A nanobody against an Oceanospirillum cyclase

The target was a cyclase from Oceanospirillum, possibly a single domain of it, and the binder was a 125-residue nanobody. All structures and binding outcomes described here were computed, not measured.

Target sequence: MAMFVVNHKVNDFSTWKLVYDAHQATRNKFGIHDHFVIQSENDPNDVTIIGEGTEQHLRAFLASDELLNAMHSAGVIGEPKVIVGEDCL

Starting nanobody: QVQLVESGGGSVQAGGSLRLSCAASGRTDTIVAVAWFRQAPGKERENVAVIRRSSGSTYYAESVKGRFTISRDNAKNTVYLQMNSLKPEDTAVYYCAAQFLWFDDPTNPENYSYWGQGTQVTVSS

The two are predicted to dock like this:
Amino acid sequence: MAMFVVNHKVNDFSTWKLVYDAHQATRNKFGIHDHFVIQSENDPNDVTIIGEGTEQHLRAFLASDELLNAMHSAGVIGEPKVIVGEDCL
Amino acid sequence: QVQLVESGGGSVQAGGSLRLSCAASGRTDTIVAVAWFRQAPGKERENVAVIRRSSGSTYYAESVKGRFTISRDNAKNTVYLQMNSLKPEDTAVYYCAAQFLWFDDPTNPENYSYWGQGTQVTVSS
Repeated sequence: MAMFVVNHKVNDFSTWKLVYDAHQATRNKFGIHDHFVIQSENDPNDVTIIGEGTEQHLRAFLASDELLNAMHSAGVIGEPKVIVGEDCL
Repeated sequence: QVQLVESGGGSVQAGGSLRLSCAASGRTDTIVAVAWFRQAPGKERENVAVIRRSSGSTYYAESVKGRFTISRDNAKNTVYLQMNSLKPEDTAVYYCAAQFLWFDDPTNPENYSYWGQGTQVTVSS
């Protein structure tokens, strides 16, 4: 089981959140389970998502056209950053 | 969503040079990094070089440092790999790849969403 942290900017959080929530069925198909969606206190459009999945499914999802399309529809901008790793607690 | 087409492969004598090109089309604005990978027969794909869109910063595998240069033209839709001082060990199929997320390990081929068809480079003694 791998953990992921994704950070990116969005044009508008409320618009992004609607698309993100609508994308839940696709994440479920890949076995991706989000745990947290965090807005930066300094910028409500600076968003961090933390979740988990098997490493194989997570990497397939993170490289997928489905995610790219969802990010475009949701108004993700700039350079999304990703860490994939293990929970050390 | 992004198409990548490699060109510039071929056969060359050891010590020679080749320049590979990777032309991108489609949603090229989504690309955050372009990399070159290579695969020799019976071996796994290995990263050769990476260029990051936002900073222009580059990474090179130790085996090619000082001999290969990754670069991007002003049109920003084509990435090059200049290969100098070629050795027989550089013989491989070379692949261009692009990612739309910036991973903190940009050398892992599993992090790349889009791949070209590959171009053969053969370096003879």

The site combined a helical stretch of the target, from R59 to H72, with a loop and strand running from E79 to V84. The nanobody's CDR3 laid F100, L101 and F103 against hydrophobic side chains there, while its W102 and D104 formed backbone hydrogen bonds with target P80 and V82. Numbering is sequential along each chain and follows no antibody scheme.

The first round made the CDR3 swaps N108H and N111D, and it seemed from the prediction that this variant bound more strongly than the start. H108 rested against target R59, which the asparagine had only grazed, and D111 replaced a hydrogen bond to R59 with a salt bridge. Binder E110 lost its own bridge to R59, and R27 its bond to target N69. Charge pairing plausibly helped, although neither swap was tested alone. Both were kept.

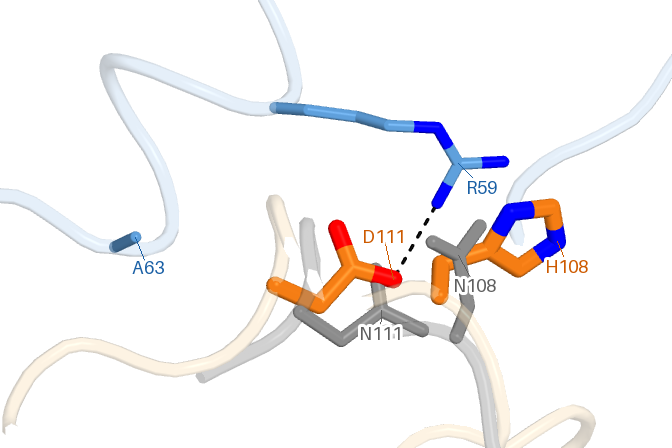
N108H and N111D beside target R59 and A63, with old side chains gray, new ones orange and target residues blue. Here and below, any dashes link polar atoms that lie close in one sampled model; the discussion ignores those that don't recur across predictions.

In the F100S variant, predicted recognition was far poorer than in the best design so far. The phenylalanine had covered target A63, S64, L67 and L68, whereas serine reached only L68. A small polar group presumably left this largely hydrophobic patch unfilled.

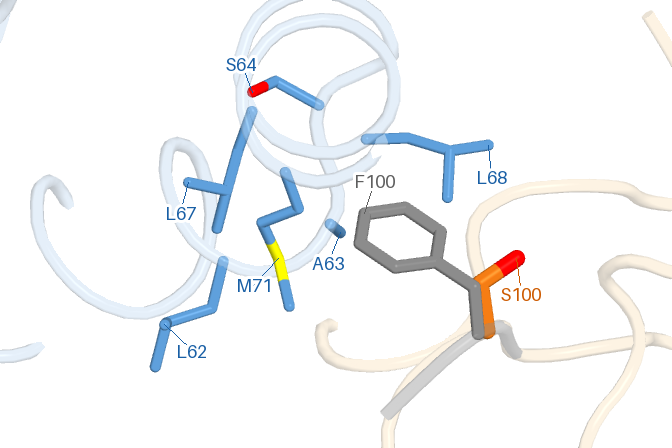
F100S among target A63, S64, L67 and L68.

From what the model said, F100P with D104N likely diminished binding greatly. Proline also retained only target L68, and binder Y114 lost its hydrogen bond to target D65. N104 preserved the backbone bond to target V82 and the contact with I83, making position 100 the likelier culprit.

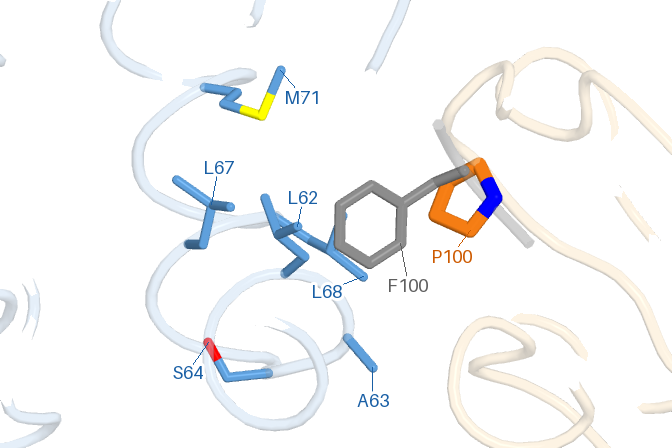
F100P among target A63, S64, L67 and L68.

As for L101W with H108Y, this binder was predicted to hold the target about as tightly as the best design so far. Tryptophan added target V6, L67 and K81 to the leucine's contacts with L62, M71, P80 and V82, while Y108 still lay against R59. However, binder F100 lost target S64 and L67, and F103 lost V84. The larger ring may have gained at its neighbors' expense, and the pair was not adopted.

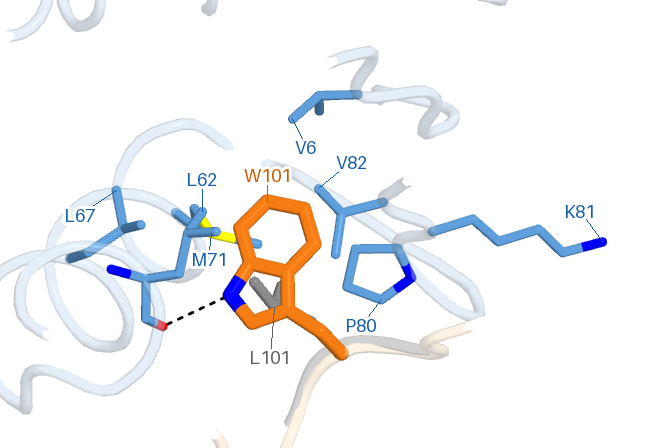
L101W with target V6, L62, L67, M71 and P80 to V82.

With T30V in CDR1 and R52S in CDR2, modelled engagement of the target intensified. Valine met target L68 as threonine had, but with a methyl in place of the hydroxyl, which should suit a leucine partner. R52 had no steady contact by this stage, and serine only brushed target E79. The credit could not be divided, and both swaps were carried forward.

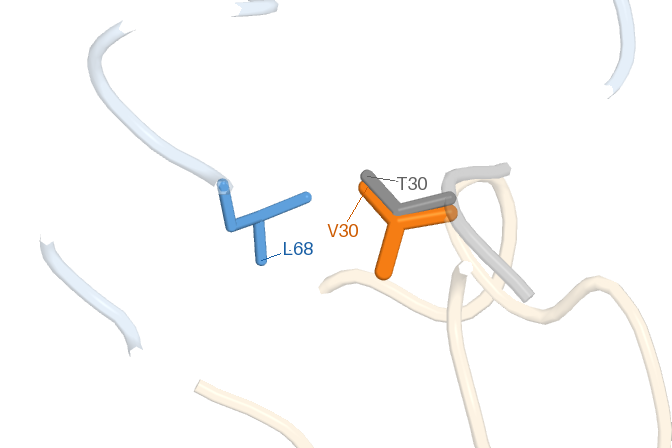
T30V beside target L68.

When the binder was modified through S52R and E110G, its predicted affinity fell. The restored arginine found no stable partner, and glycine gave up the glutamate's close contact with target R59, only skimming R59 and A63.

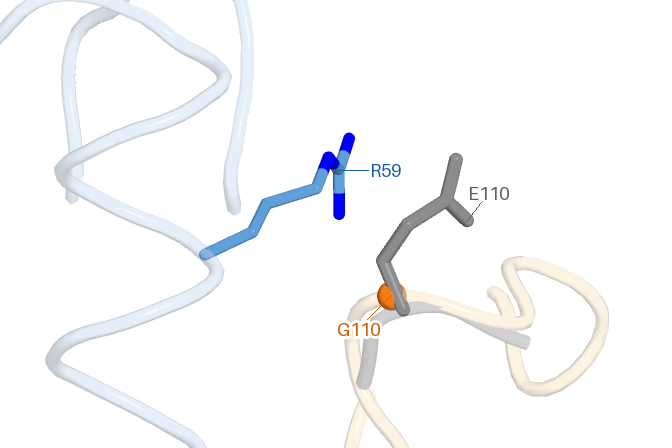
E110G beside target R59.

It seemed that the variant with F103L and Y114N bound far less strongly, as the model could not place it reliably on the target. F103 had lain against target L62, V82 and V84, and Y114 had hydrogen-bonded to D65. Shortening either side chain could have been responsible.

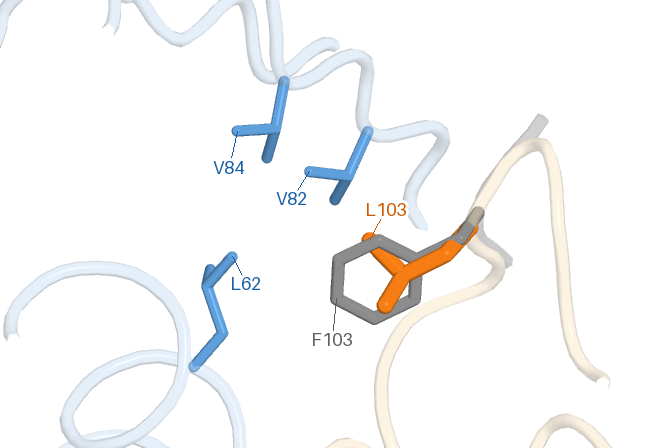
F103L with target L62, V82 and V84.

In the variant with D104F and D111T, computed recognition was much poorer. F104 kept the backbone bond to target V82 and the contact with I83, while T111 still touched R59 but could form no salt bridge. That loss was the visible explanation, though a cost from position 104 could not be excluded.

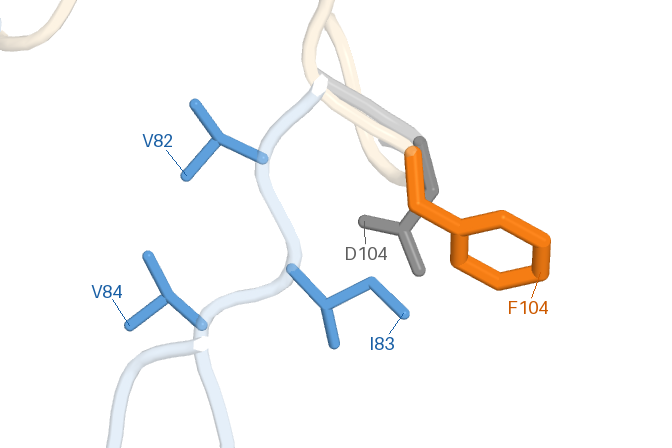
D104F beside target V82, I83 and V84.

According to the model, E110G alone likely diminished binding. Glycine again made only glancing contact with target R59 and A63. The glutamate therefore mattered even without a salt bridge, and its removal could account for the earlier decline alongside S52R.

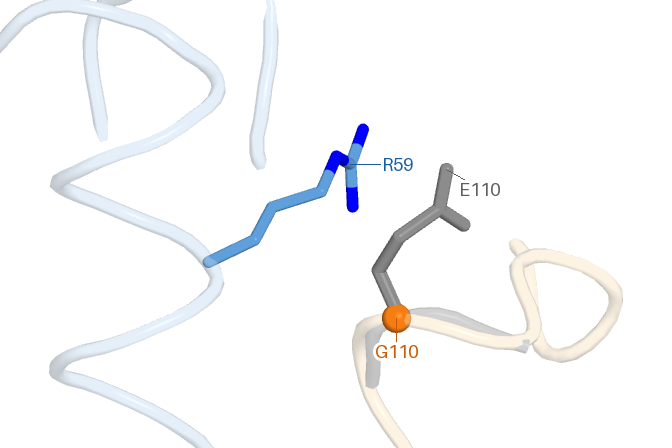
E110G on its own, beside target R59.

Regarding R27N in CDR1 with L101F, the binder was expected to hold the target more loosely. R27 had lightly touched target L68, N69 and H72, and asparagine brushed only H72. F101 added target V6 and L67, while binder W102 lost K81. As with tryptophan, a larger ring at 101 brought extra contact but no net gain for the variant.

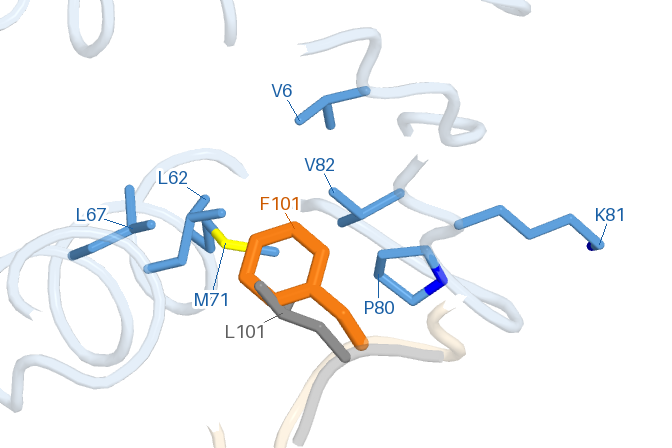
L101F with target V6, L62, L67, M71 and P80 to V82.

Predicted engagement by the R53L variant persisted essentially unchanged. This CDR2 arginine had only grazed target E79, and leucine made no lasting contact, so little appeared to be at stake. The swap was not kept.

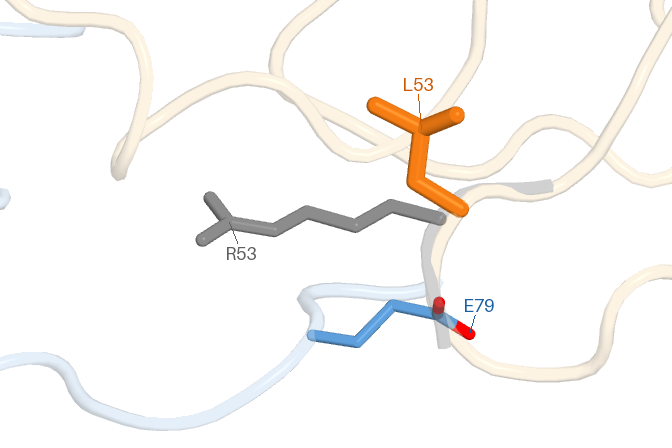
R53L near target E79.

Through W102L, the binder's computed affinity rose. Leucine kept the tryptophan's backbone bonds to target P80 and V82 and its contact with K81. The contacts did not explain the gain, but pairing through the main chain evidently needed no large ring. This became the best design so far.

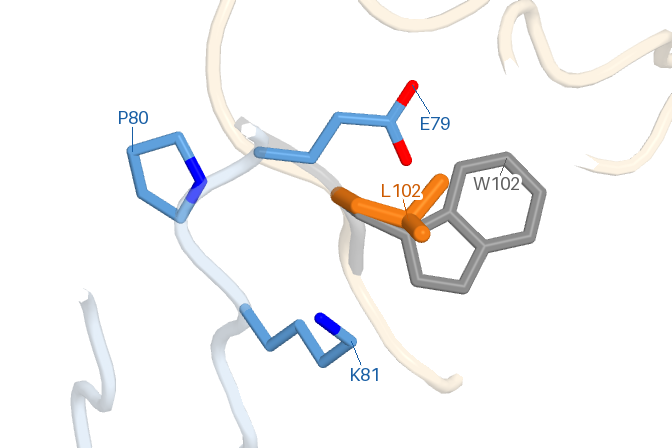
W102L beside target E79, P80 and K81.

The variant with F100L and S113F seemed to bind far less strongly, and the model found no dependable arrangement for the complex. It replaced both the ring covering target A63, S64, L67 and L68 and the small serine bonded to the backbone of A63. Poorer filling at 100 or crowding at 113 could have been the cause.

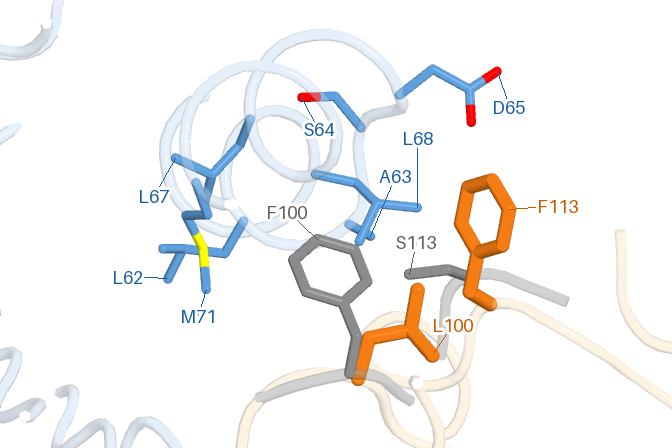
F100L and S113F with target L62 to D65, L67, L68 and M71.

With F100V and D104W, predicted recognition was far poorer. Valine, like serine and proline, reached only target L68, suggesting that hydrophobicity could not substitute for reach. W104 maintained the aspartate's contacts with target V82 and I83.

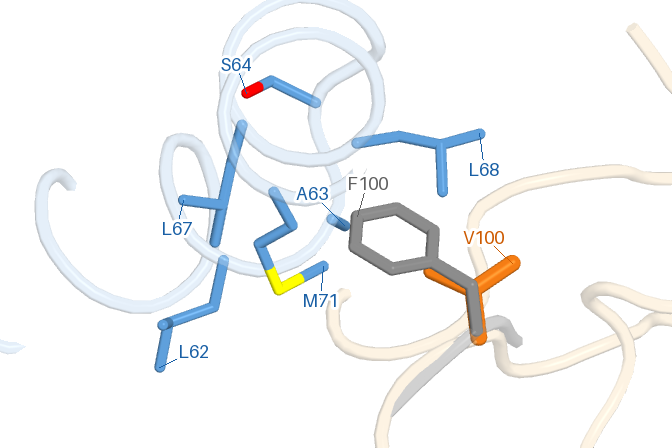
F100V among target A63, S64, L67 and L68.

By the model's account, L102W with D111Y likely diminished binding greatly. Tryptophan kept the leucine's contacts but undid an earlier gain. Tyrosine lay against target R59 without a salt bridge, and although binder E110 regained one, S54 lost its backbone bond to target E79. The size of the drop suggested that losing D111 added to the cost.

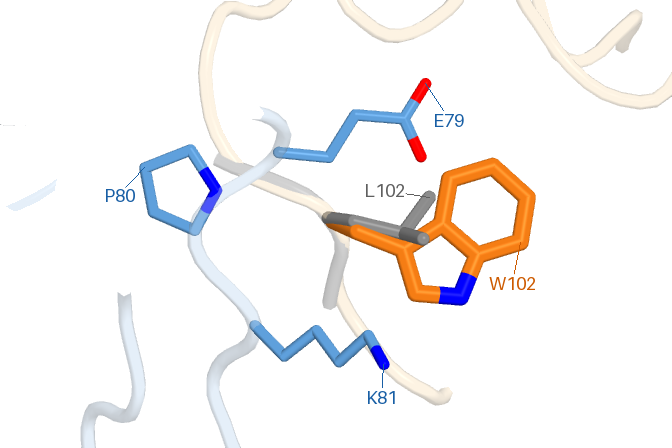
L102W beside target E79, P80 and K81.

As for E110W with Y114N, the binder was predicted to hold the target much more loosely. Tryptophan only skimmed target R59 and A63, and asparagine lost the tyrosine's bond to D65. Binder F100 also slipped off target A63, S64 and L67, hinting that these outer residues helped to seat it.

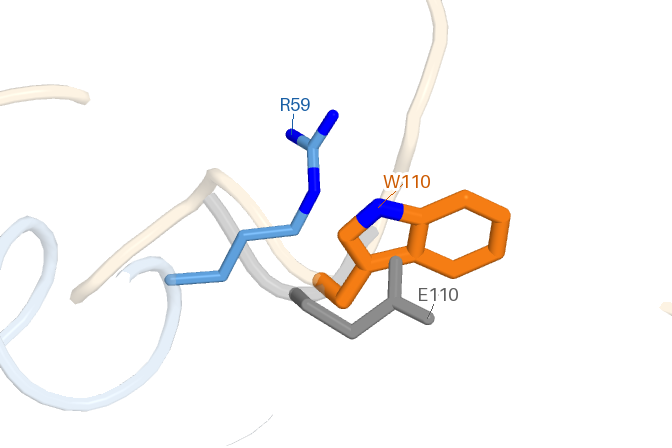
E110W beside target R59.

With L101R and L102W, modelled engagement waned sharply, and no trustworthy binding position emerged. Besides restoring the less favored tryptophan, this put a charge where leucine had nestled among target L62, M71, P80 and V82. Since earlier designs had accommodated W102, the arginine was probably the main problem.

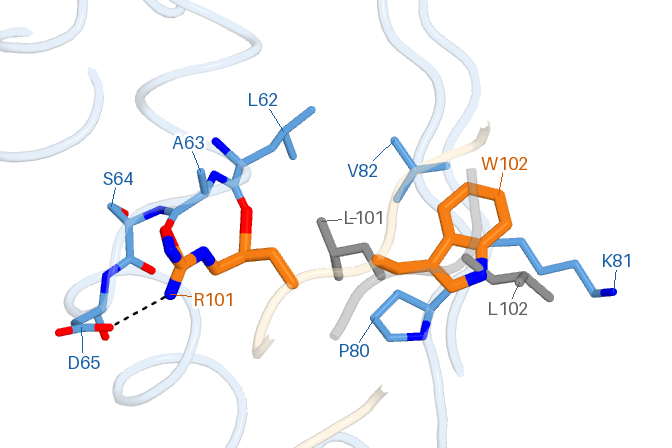
L101R and L102W with target L62 to D65 and P80 to V82.

When F100H and S113G were introduced, predicted affinity fell. Histidine kept target L67 and L68 and hydrogen-bonded to the backbone of L62 and S64, but lost the phenylalanine's contact with A63. Glycine gave up the serine's bond to A63. The decline was milder than in other variants at 100, perhaps because a flat ring remained.

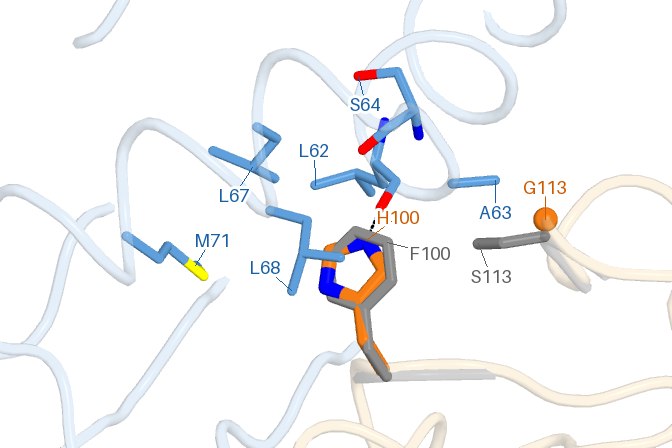
F100H and S113G with target L62, A63, S64, L67, L68 and M71.

The best design overall carried T30V, R52S, W102L, N108H and N111D. It was predicted to bind far better than the start, with a confidently modelled interface.

Final nanobody: QVQLVESGGGSVQAGGSLRLSCAASGRTDVIVAVAWFRQAPGKERENVAVISRSSGSTYYAESVKGRFTISRDNAKNTVYLQMNSLKPEDTAVYYCAAQFLLFDDPTHPEDYSYWGQGTQVTVSS

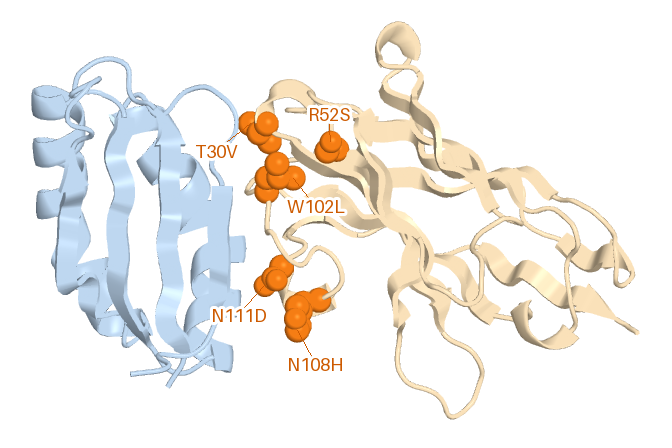
The final complex, with the target pale blue, the binder pale orange and side chains that differ from the start as orange spheres.

For this target, the predictions favored an interface carried by CDR3: phenylalanine at 100 over the target helix, leucine at 101 between helix and strand, and F103 against target L62, V82 and V84. Binder positions 102 and 104 paired with the target through their backbones, with leucine preferred to tryptophan at 102 and no variant improving on aspartate at 104. Target R59 was best served by binder H108, E110 and D111, the last supplying the salt bridge. Binder S113 and Y114 added hydrogen bonds to target A63 and D65, and V30 offered a nonpolar partner for L68, though these were only changed alongside other swaps.

The predictions argued against small side chains at 100, a positive charge at 101 and removal of the acids facing target R59. Extra bulk at 101 brought no evident benefit, and position 53 tolerated leucine without gaining from it.